Scientist: The target is a FadR-family DNA-binding transcriptional regulator from Bacillaceae.

Target sequence: MKKNAEKKVAQKSEIIDIIVECLSAKKYLPSEKELTERLGVSRPVLRELLSEFEASGIIVPTQGRGREVKFPDVSNSILGGWNILLRARPASLLELLEVRYNLERGFLPSAIEALTLEDLQMMRDLVNRMEAKAQRKQLFKEEDQLFHRILYSRTKNLVLDQLLHAFWELFEQKSELHHSANLAQAAELHHQLYQAILTENTEEAEKLLKLQFHDVRQRIVNMMKSNQN

Starting minibinder: DSIIEELIDELERLLEFFDDLDDDEQEPVLRFFRMRIFRYMDRERGDGGDDDDDDIEYARKMLKIVIKLDKEVRRRRRRR

Here is the predicted structure of the unmutated complex.
Amino acid sequence: MKKNAEKKVAQKSEIIDIIVECLSAKKYLPSEKELTERLGVSRPVLRELLSEFEASGIIVPTQGRGREVKFPDVSNSILGGWNILLRARPASLLELLEVRYNLERGFLPSAIEALTLEDLQMMRDLVNRMEAKAQRKQLFKEEDQLFHRILYSRTKNLVLDQLLHAFWELFEQKSELHHSANLAQAAELHHQLYQAILTENTEEAEKLLKLQFHDVRQRIVNMMKSNQN
Amino acid sequence: DSIIEELIDELERLLEFFDDLDDDEQEPVLRFFRMRIFRYMDRERGDGGDDDDDDIEYARKMLKIVIKLDKEVRRRRRRR
């Protein structure tokens, strides 16, 4: 039993090495025949070994070309696990918000420094749209989401990008959290945040980010009180 | 150098959009772009290569343009 587990670990490690070689060359996996010969396994055993990577999207079957190798992106797996966690333990939404806040706060100074003029122009346009929608008493969910995605788009940190993507998708799925009590104040807060970003006033930007997260935290608390009743 | 080409593209975009900016945005946007040029020039100063000297000279020319615009913005604001 221990020797079979060690053999399976070694076989997975060799498959990972082959995947990494394919990522460097942007190519397809070797044929099943080649893989079975290299690994010393049957086709059913090979397919079992590959199934983990197919489920994660690292290996994608194609018609007539075999299996294409994709660059790894763990954000969907993380989101899947967090969705299960929240069904089992709804209070963990506050814990997830706390982790998200500290990640965004920690990277905020370097994120601001890395922004381009085009990024700033897009963020300015989004703020203008938020203000116009607030005047018409319309929600600006898409503008808010895109504003924050642009803000962290230049960090050049793939791990952070995947983590933030999972956080943002999770909170976007929670429709109860998109309803701001005061749209005019929410739009003004984004305008102030844009101005702090434009002038590279990181202290003010962090203060404004904290206010945004406090508002979300209060909505989560209120949502949990309603569900208790 | 891909970095200098990016800066040239951003200067061109700045010049296209500058008159569309609000009065309180013009000076911060010029400062933002000036700081990007300064960071580039500081980074390249340590390398000392011949190709980098040409790129640094382009960066200096862009900086002069941005400084000239900044002085004009400040002059117009004082006259108001």
């Amino acid at each position: 039993m221990k020797k079979n587990a060690e053999k399976k670990v070694a076989q997975k490690s060799e498959i990972i090495d082959i995947i990494v070689e394919c990522l460097s060359a942007k190519k397809y996996l070797p044929s099943e025949k080649e893989l079975t010969e290299r690994l010393g396994v049957s086709r059913p055993v090979l397919r079992e070994l590959l199934s983990e990577f197919e489920a994660s999207g690292i290996i994608v079957p194609t018609q007539g070309r075999g299996r294409e190798v994709k660059f790894p992106d763990v954000s969907n797996s993380i989101l899947g696990g967090w969705n299960i966690l929240l069904r089992a333990r709804p209070a963990s939404l506050l814990e997830l918000l706390e982790v998200r806040y500290n990640l965004e706060r920690g990277f905020l100074p370097s994120a601001i420094e890395a922004l381009t003029l085009e990024d700033l122009q897009m963020m300015r346009d989004l703020v203008n749209r938020m203000e116009a929608k607030a005047q018409r008493k319309q929600l600006f969910k898409e503008e808010d989401q895109l504003f924050h995605r642009i803000l962290y788009s230049r960090t050049k940190n793939l791990v952070l990008d995947q983590l933030l993507h999972a956080f943002w998708e999770l909170f976007e799925q929670k429709s109860e959290l998109h309803h701001s009590a005061n749209l005019a104040q929410a739009a003004e807060l984004h305008h102030q945040l844009y101005q702090a970003i434009l002038t590279e006033n990181t202290e003010e930007a962090e203060k404004l980010l904290k206010l945004q997260f406090h508002d979300v935290r209060q909505r989560i608390v209120n949502m949990m009180k309603s569900n208790q009743n | 150098d891909s970095i200098i080409e990016e800066l040239i593209d951003e200067l061109e975009r700045l010049l296209e959009f500058f008159d569309d900016l609000d009065d309180d945005e013009q000076e911060p946007v010029l400062r933002f772009f000036r700081m990007r040029i300064f960071r580039y020039m500081d980074r390249e100063r340590g390398d000392g290569g011949d190709d980098d000297d040409d790129d640094i000279e382009y960066a200096r020319k862009m900086l002069k343009i941005v400084i000239k615009l900044d002085k004009e913005v400040r002059r117009r604001r004082r006259r108001r």

All structures and binding effects here are computed rather than measured, and may be mistaken.

My first claim: the F17L variant and the starting design are predicted to bind about equally. True or false?

Colleague: False; the variant is predicted to bind worse. Leucine replaces an aromatic ring in binder helix 1, but neither design docks reliably, so contacts cannot explain the difference. The starting design remains the current lead.

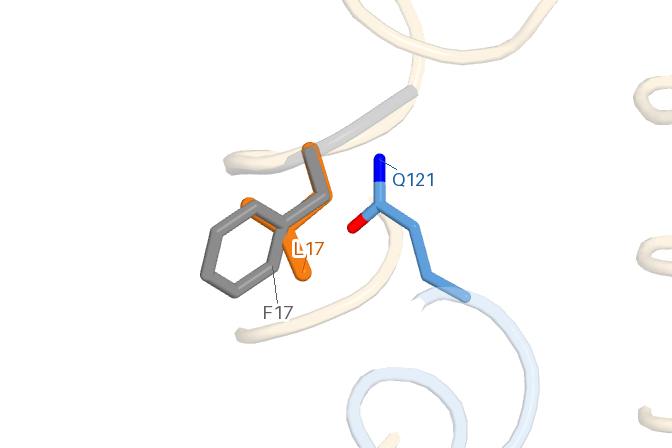
F17L near target Q121, with the old binder overlaid on the new pose, the old side chain gray, the new orange and the target blue. Here and below, any dashes link polar atoms that lie close in one sampled model; the description keeps to bonds found in a majority of the models.

Scientist: Would the F33V variant bind less well than the current lead?

Colleague: No, it is predicted to bind better, and is carried forward. The binder now takes a defined position, with V33 in helix 2 just grazing target L117. Perhaps the bulkier phenylalanine obstructs docking.

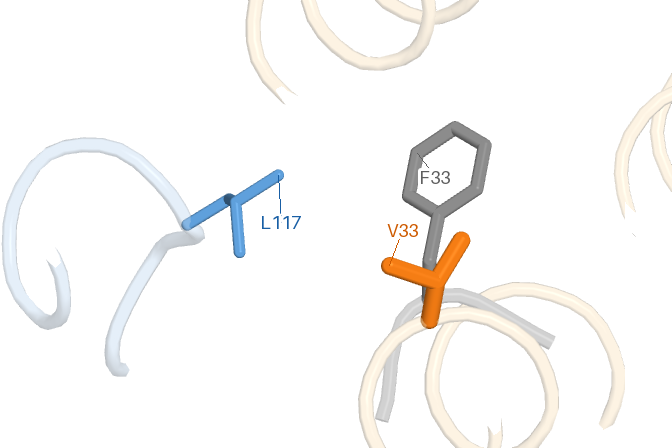
F33V beside target L117.

Scientist: Would you expect P28M to destabilise the complex?

Colleague: Yes, the predicted destabilisation is large, so proline stays. P28, in helix 2, rests against target L198 and T199. With methionine, the binder's placement becomes uncertain, leaving the cause unclear.

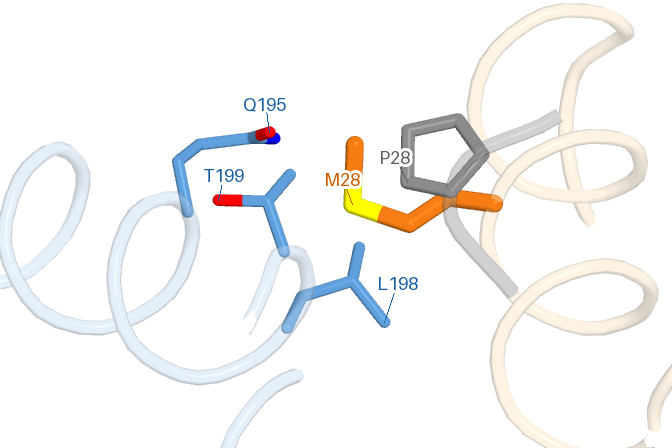
P28M overlaid on the earlier pose, with target Q195, L198 and T199.

Scientist: Is E10N/M35R worse at binding than the current lead?

Colleague: No, they are predicted to be comparable, and the pair is dropped. In helix 1, E10 packs against target L117 and hydrogen-bonds to its backbone, whereas N10 only brushes it. In helix 2, M35 has no lasting contact, while R35 forms a salt bridge with target E200. Loss and gain may cancel.

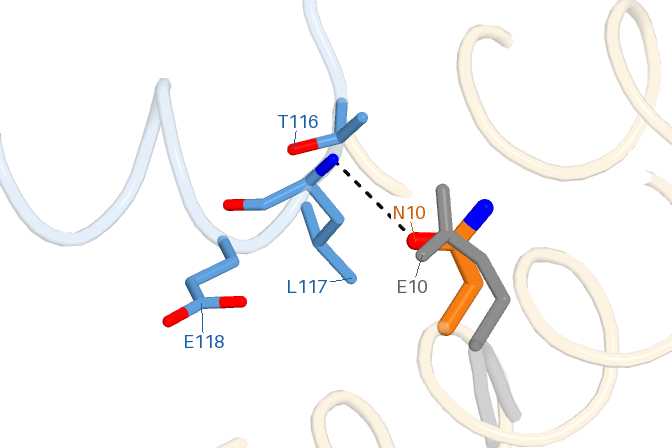
E10N beside target T116, L117 and E118.

Scientist: Claim: F17M and the current lead have about equal predicted binding. True or false?

Colleague: True, so the lead stands. F17 lies against target L117, Q121 and R124; M17 keeps only L117. Binder V33 settles against that leucine too, while binder R13 stops packing against target Q121.

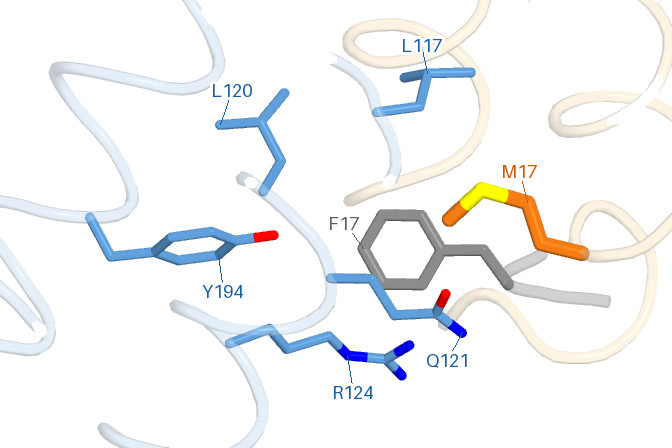
F17M with target L117, L120, Q121, R124 and Y194.

Scientist: Would D9N/E16R bind less well?

Colleague: No, about as well in the predictions, and it is not kept. Neither helix 1 position holds a target contact before or after, which may explain why the charge changes matter little.

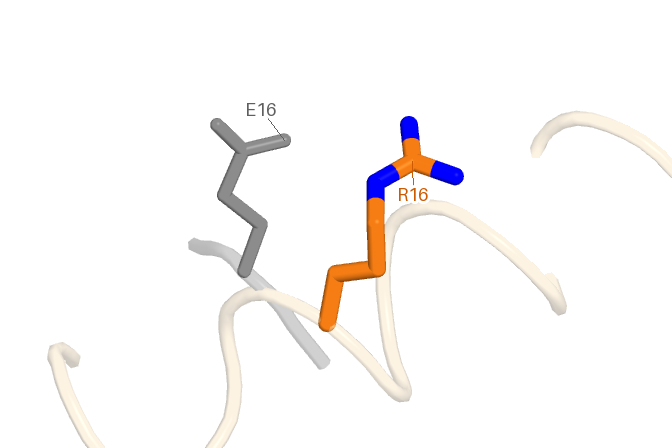
E16R, with no target residue close enough to draw.

Scientist: Would you expect R36K/R39K to destabilise the complex?

Colleague: No, predicted stability stays about the same, and the arginines remain. In helix 2, K36 preserves the hydrogen bond to target L115's backbone. K39 keeps the salt bridge to target E113 but loses the packing there and the bridge to target E200. Binder R13 also loses its packing against target Q121. Retaining positive charge may suffice here.

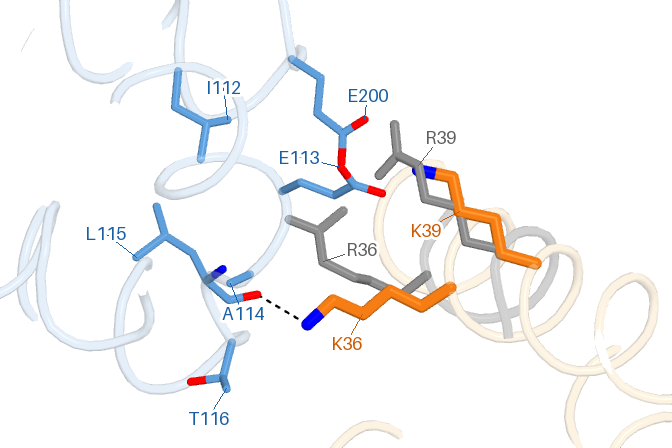
R36K/R39K with target I112 through T116 and E200.

Scientist: Is R13V/F17M worse at binding than the current lead?

Colleague: No, it is predicted to be better, and becomes the lead. V13, in helix 1, keeps contact with target L117 but gives up arginine's salt bridge to target E118 and hydrogen bond to Q121. M17 covers target L117 and Q121, losing R124. Since F17M alone is neutral, R13V appears to help, at least alongside it, possibly by leaving methionine room at Q121.

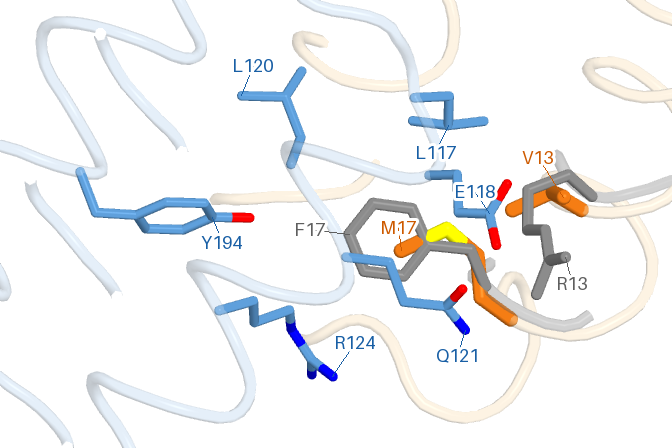
R13V/F17M with target L117, E118, L120, Q121, R124 and Y194.

Scientist: Claim: P28M/M35R leaves predicted binding about equal. True or false?

Colleague: False; predicted binding improves, and both replacements are kept. Like proline, M28 sits against target L198 and T199. R35 adds a salt bridge to target E200 and a hydrogen bond to L198's backbone. Binder L21 and F32 gain packing against target R124 and L198, respectively. Neither replacement brings a gain in its earlier step, so context seems important, and neither earns sole credit.

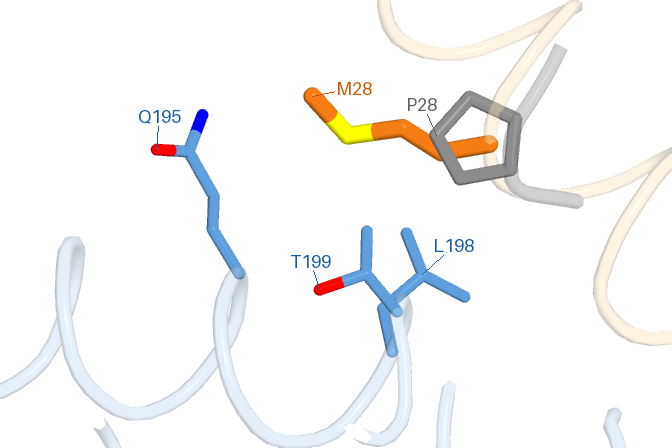
P28M beside target Q195, L198 and T199.

Scientist: Would M17L/F32M bind less well than the current lead?

Colleague: Yes, far less well by prediction, so it is discarded. In the lead, M17 meets target L117 and Q121, while F32 in helix 2 nestles among target T116, L117, L120 and L198. The variant has no dependable placement. A flexible methionine may fill that leucine-rich patch poorly, but M17L could also be responsible.

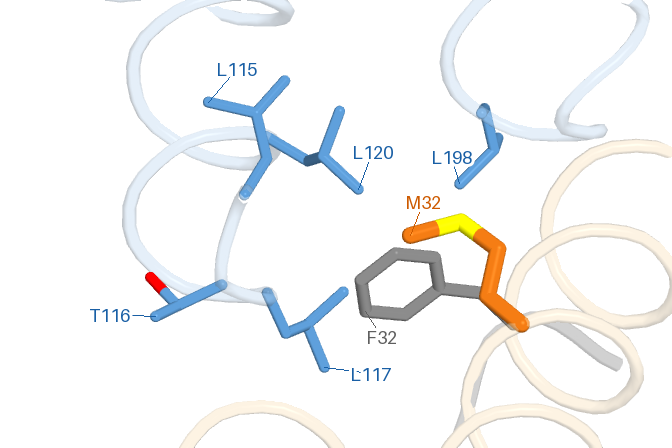
F32M overlaid on the earlier pose, with target L115, T116, L117, L120 and L198.

Scientist: Would you expect M17L/M28V to destabilise the complex?

Colleague: Yes, severely in the predictions, so both methionines stay. Docking becomes uncertain, including M17's contacts and those of M28 with target L198 and T199. Branched side chains may fit less readily than methionine, though this step cannot separate the replacements.

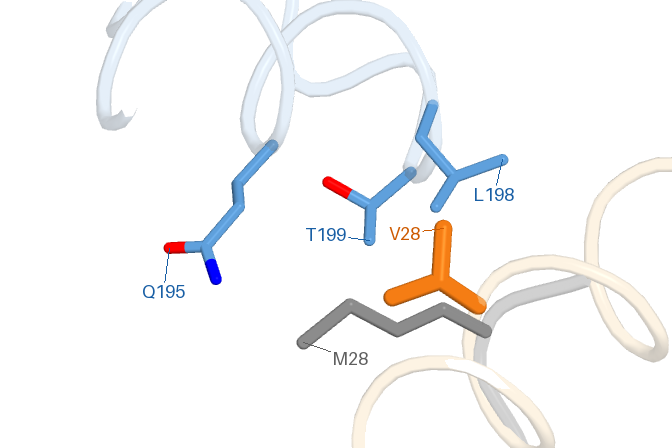
M28V overlaid on the earlier pose, with target Q195, L198 and T199.

Scientist: Is E10N alone worse at binding than the current lead?

Colleague: No, it is predicted to be far better, and is carried forward. N10 loses glutamate's packing against target T116 but retains the packing and backbone hydrogen bond at L117. Binder E6 now meets T116, and binder R36 gains a hydrogen bond to target E113's backbone and a salt bridge to E200. The shorter, neutral amide may let this version of the binder seat more snugly, although the earlier E10N/M35R step shows no such benefit.

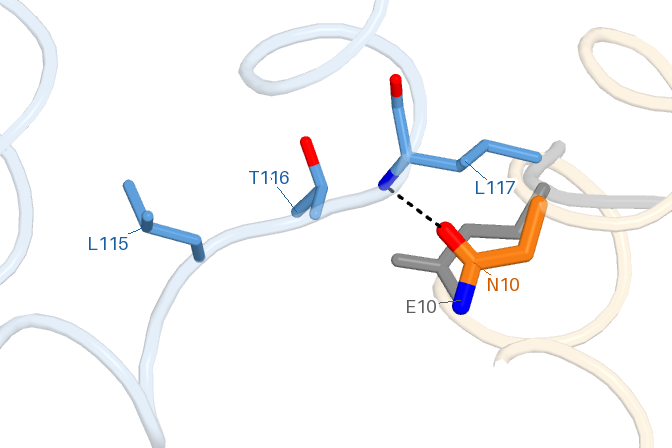
E10N beside target L115, T116 and L117.

Scientist: Claim: D20K/F32W and the current lead are predicted to bind about equally. True or false?

Colleague: False; predicted binding is far worse, with no reliable docking, and the lead holds. D20 in helix 1 only skims target R124, but lysine could be repelled there. Tryptophan might also crowd the target leucines around binder F32. Either could contribute.

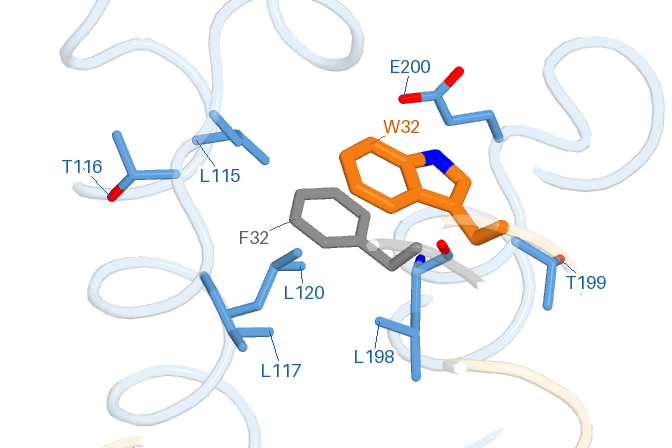
F32W overlaid on the earlier pose, with target residues including T116, L117, L120 and L198.

Scientist: Would L21A bind less well?

Colleague: Yes, it is expected to bind much less well, so leucine stays. From a binder loop, L21 leans on target R124, which alanine hardly reaches. Binder E16 and E25 gain hydrogen bonds to target Q121 and Y194, but binder E6 leaves target T116, and N10 loses its bond to the target backbone. Leucine may hold the binder in register by packing along the arginine.

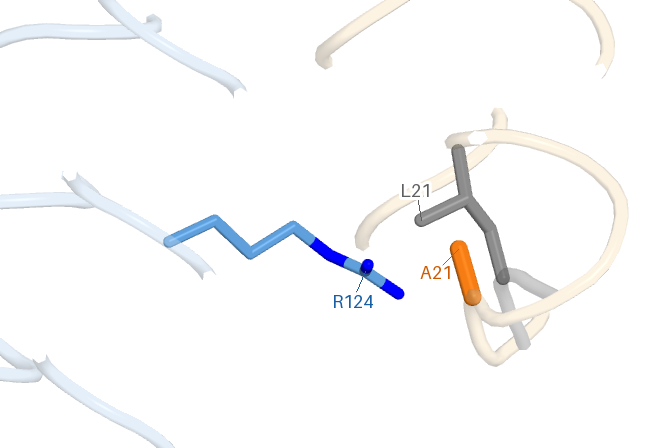
L21A beside target R124.

Scientist: Would you expect L14R/R39K to destabilise the complex?

Colleague: Yes, a large destabilisation is predicted, and neither is kept. In the lead, L14 in helix 1 grazes target L117, and R39 pairs with target E200; the variant cannot be placed reliably. Because R39K is tolerated in an earlier pair, I suspect the new charge near the target leucine, but that effect is not isolated.

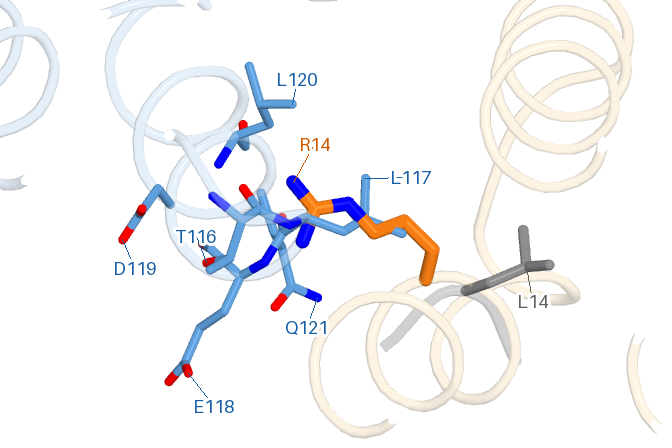
L14R overlaid on the earlier pose, with target T116 through Q121.

Scientist: Is L14F/M17L worse at binding than the current lead?

Colleague: Yes, far worse by prediction, so the lead is unchanged. Both original side chains touch target L117, L14 only lightly, and the variant finds no convincing position. The ring might crowd this area, although every variant containing L17 fares poorly.

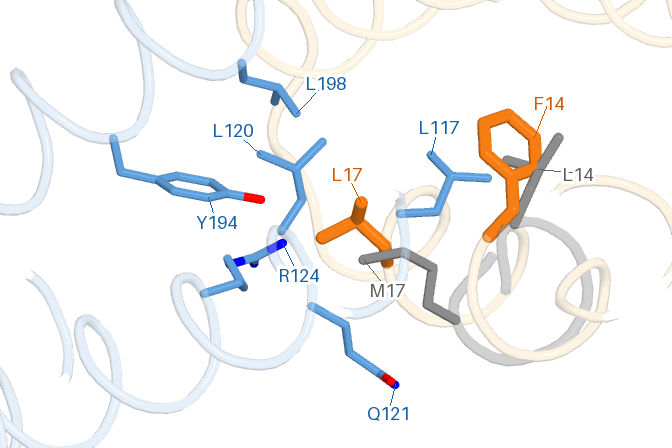
L14F/M17L with target L117, L120, Q121, R124, Y194 and L198.

Scientist: Claim: S2T/L21V about matches the current lead in predicted binding. True or false?

Colleague: False; it is predicted to bind worse and is set aside. Binder loop position 2 has no persistent target contact either way. V21 scarcely reaches target R124, though binder E25 gains a hydrogen bond to target Y194. As with alanine, lost reach is a plausible cause.

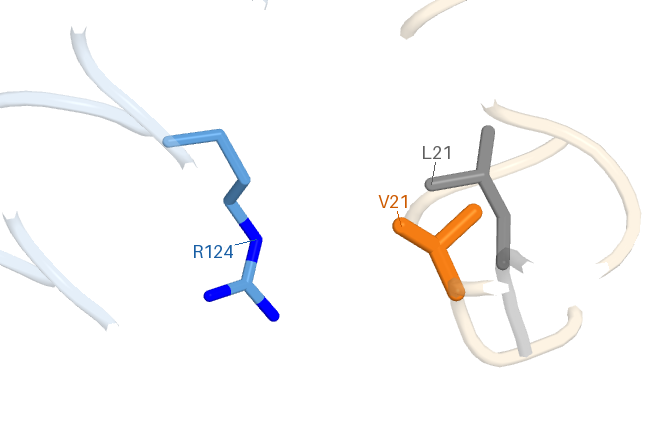
L21V beside target R124.

Scientist: Which design is best overall?

Colleague: The one carrying E10N/R13V/F17M/P28M/F33V/M35R. It is predicted to bind far better than the start, with a confidently modelled interface.

Its sequence: DSIIEELIDNLEVLLEMFDDLDDDEQEMVLRFVRRRIFRYMDRERGDGGDDDDDDIEYARKMLKIVIKLDKEVRRRRRRR

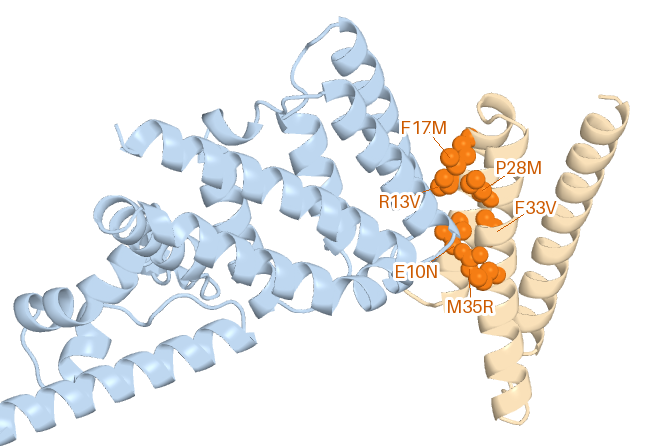
The whole final complex, with the target pale blue, the binder pale orange and side chains that differ from the start as orange spheres.

Scientist: What does this target want from a binder?

Colleague: The predictions favor a nonpolar core over target L117, L120 and L198. The binder supplies phenylalanine at 32, compact valines at 13 and 29, and flexible methionines at 17 and 28, with a small side chain nearby at 33. Binder L21 provides the reach to pack against target R124, which binder E25 engages through a salt bridge.

Around that core, they favor polar anchors: a neutral amide at binder position 10 for target L117's backbone, and positive side chains at 35, 36 and 39 for target E200. Binder R35 and R36 also hydrogen-bond to the target backbone.

They disfavor leucine at binder position 17 and shorter side chains at 21. Replacing L14 or F32, or introducing K20 or V28, also looks risky, though that evidence comes only from paired replacements. Finally, they favor judging each replacement in context, since P28M and E10N fare very differently as their neighbours change.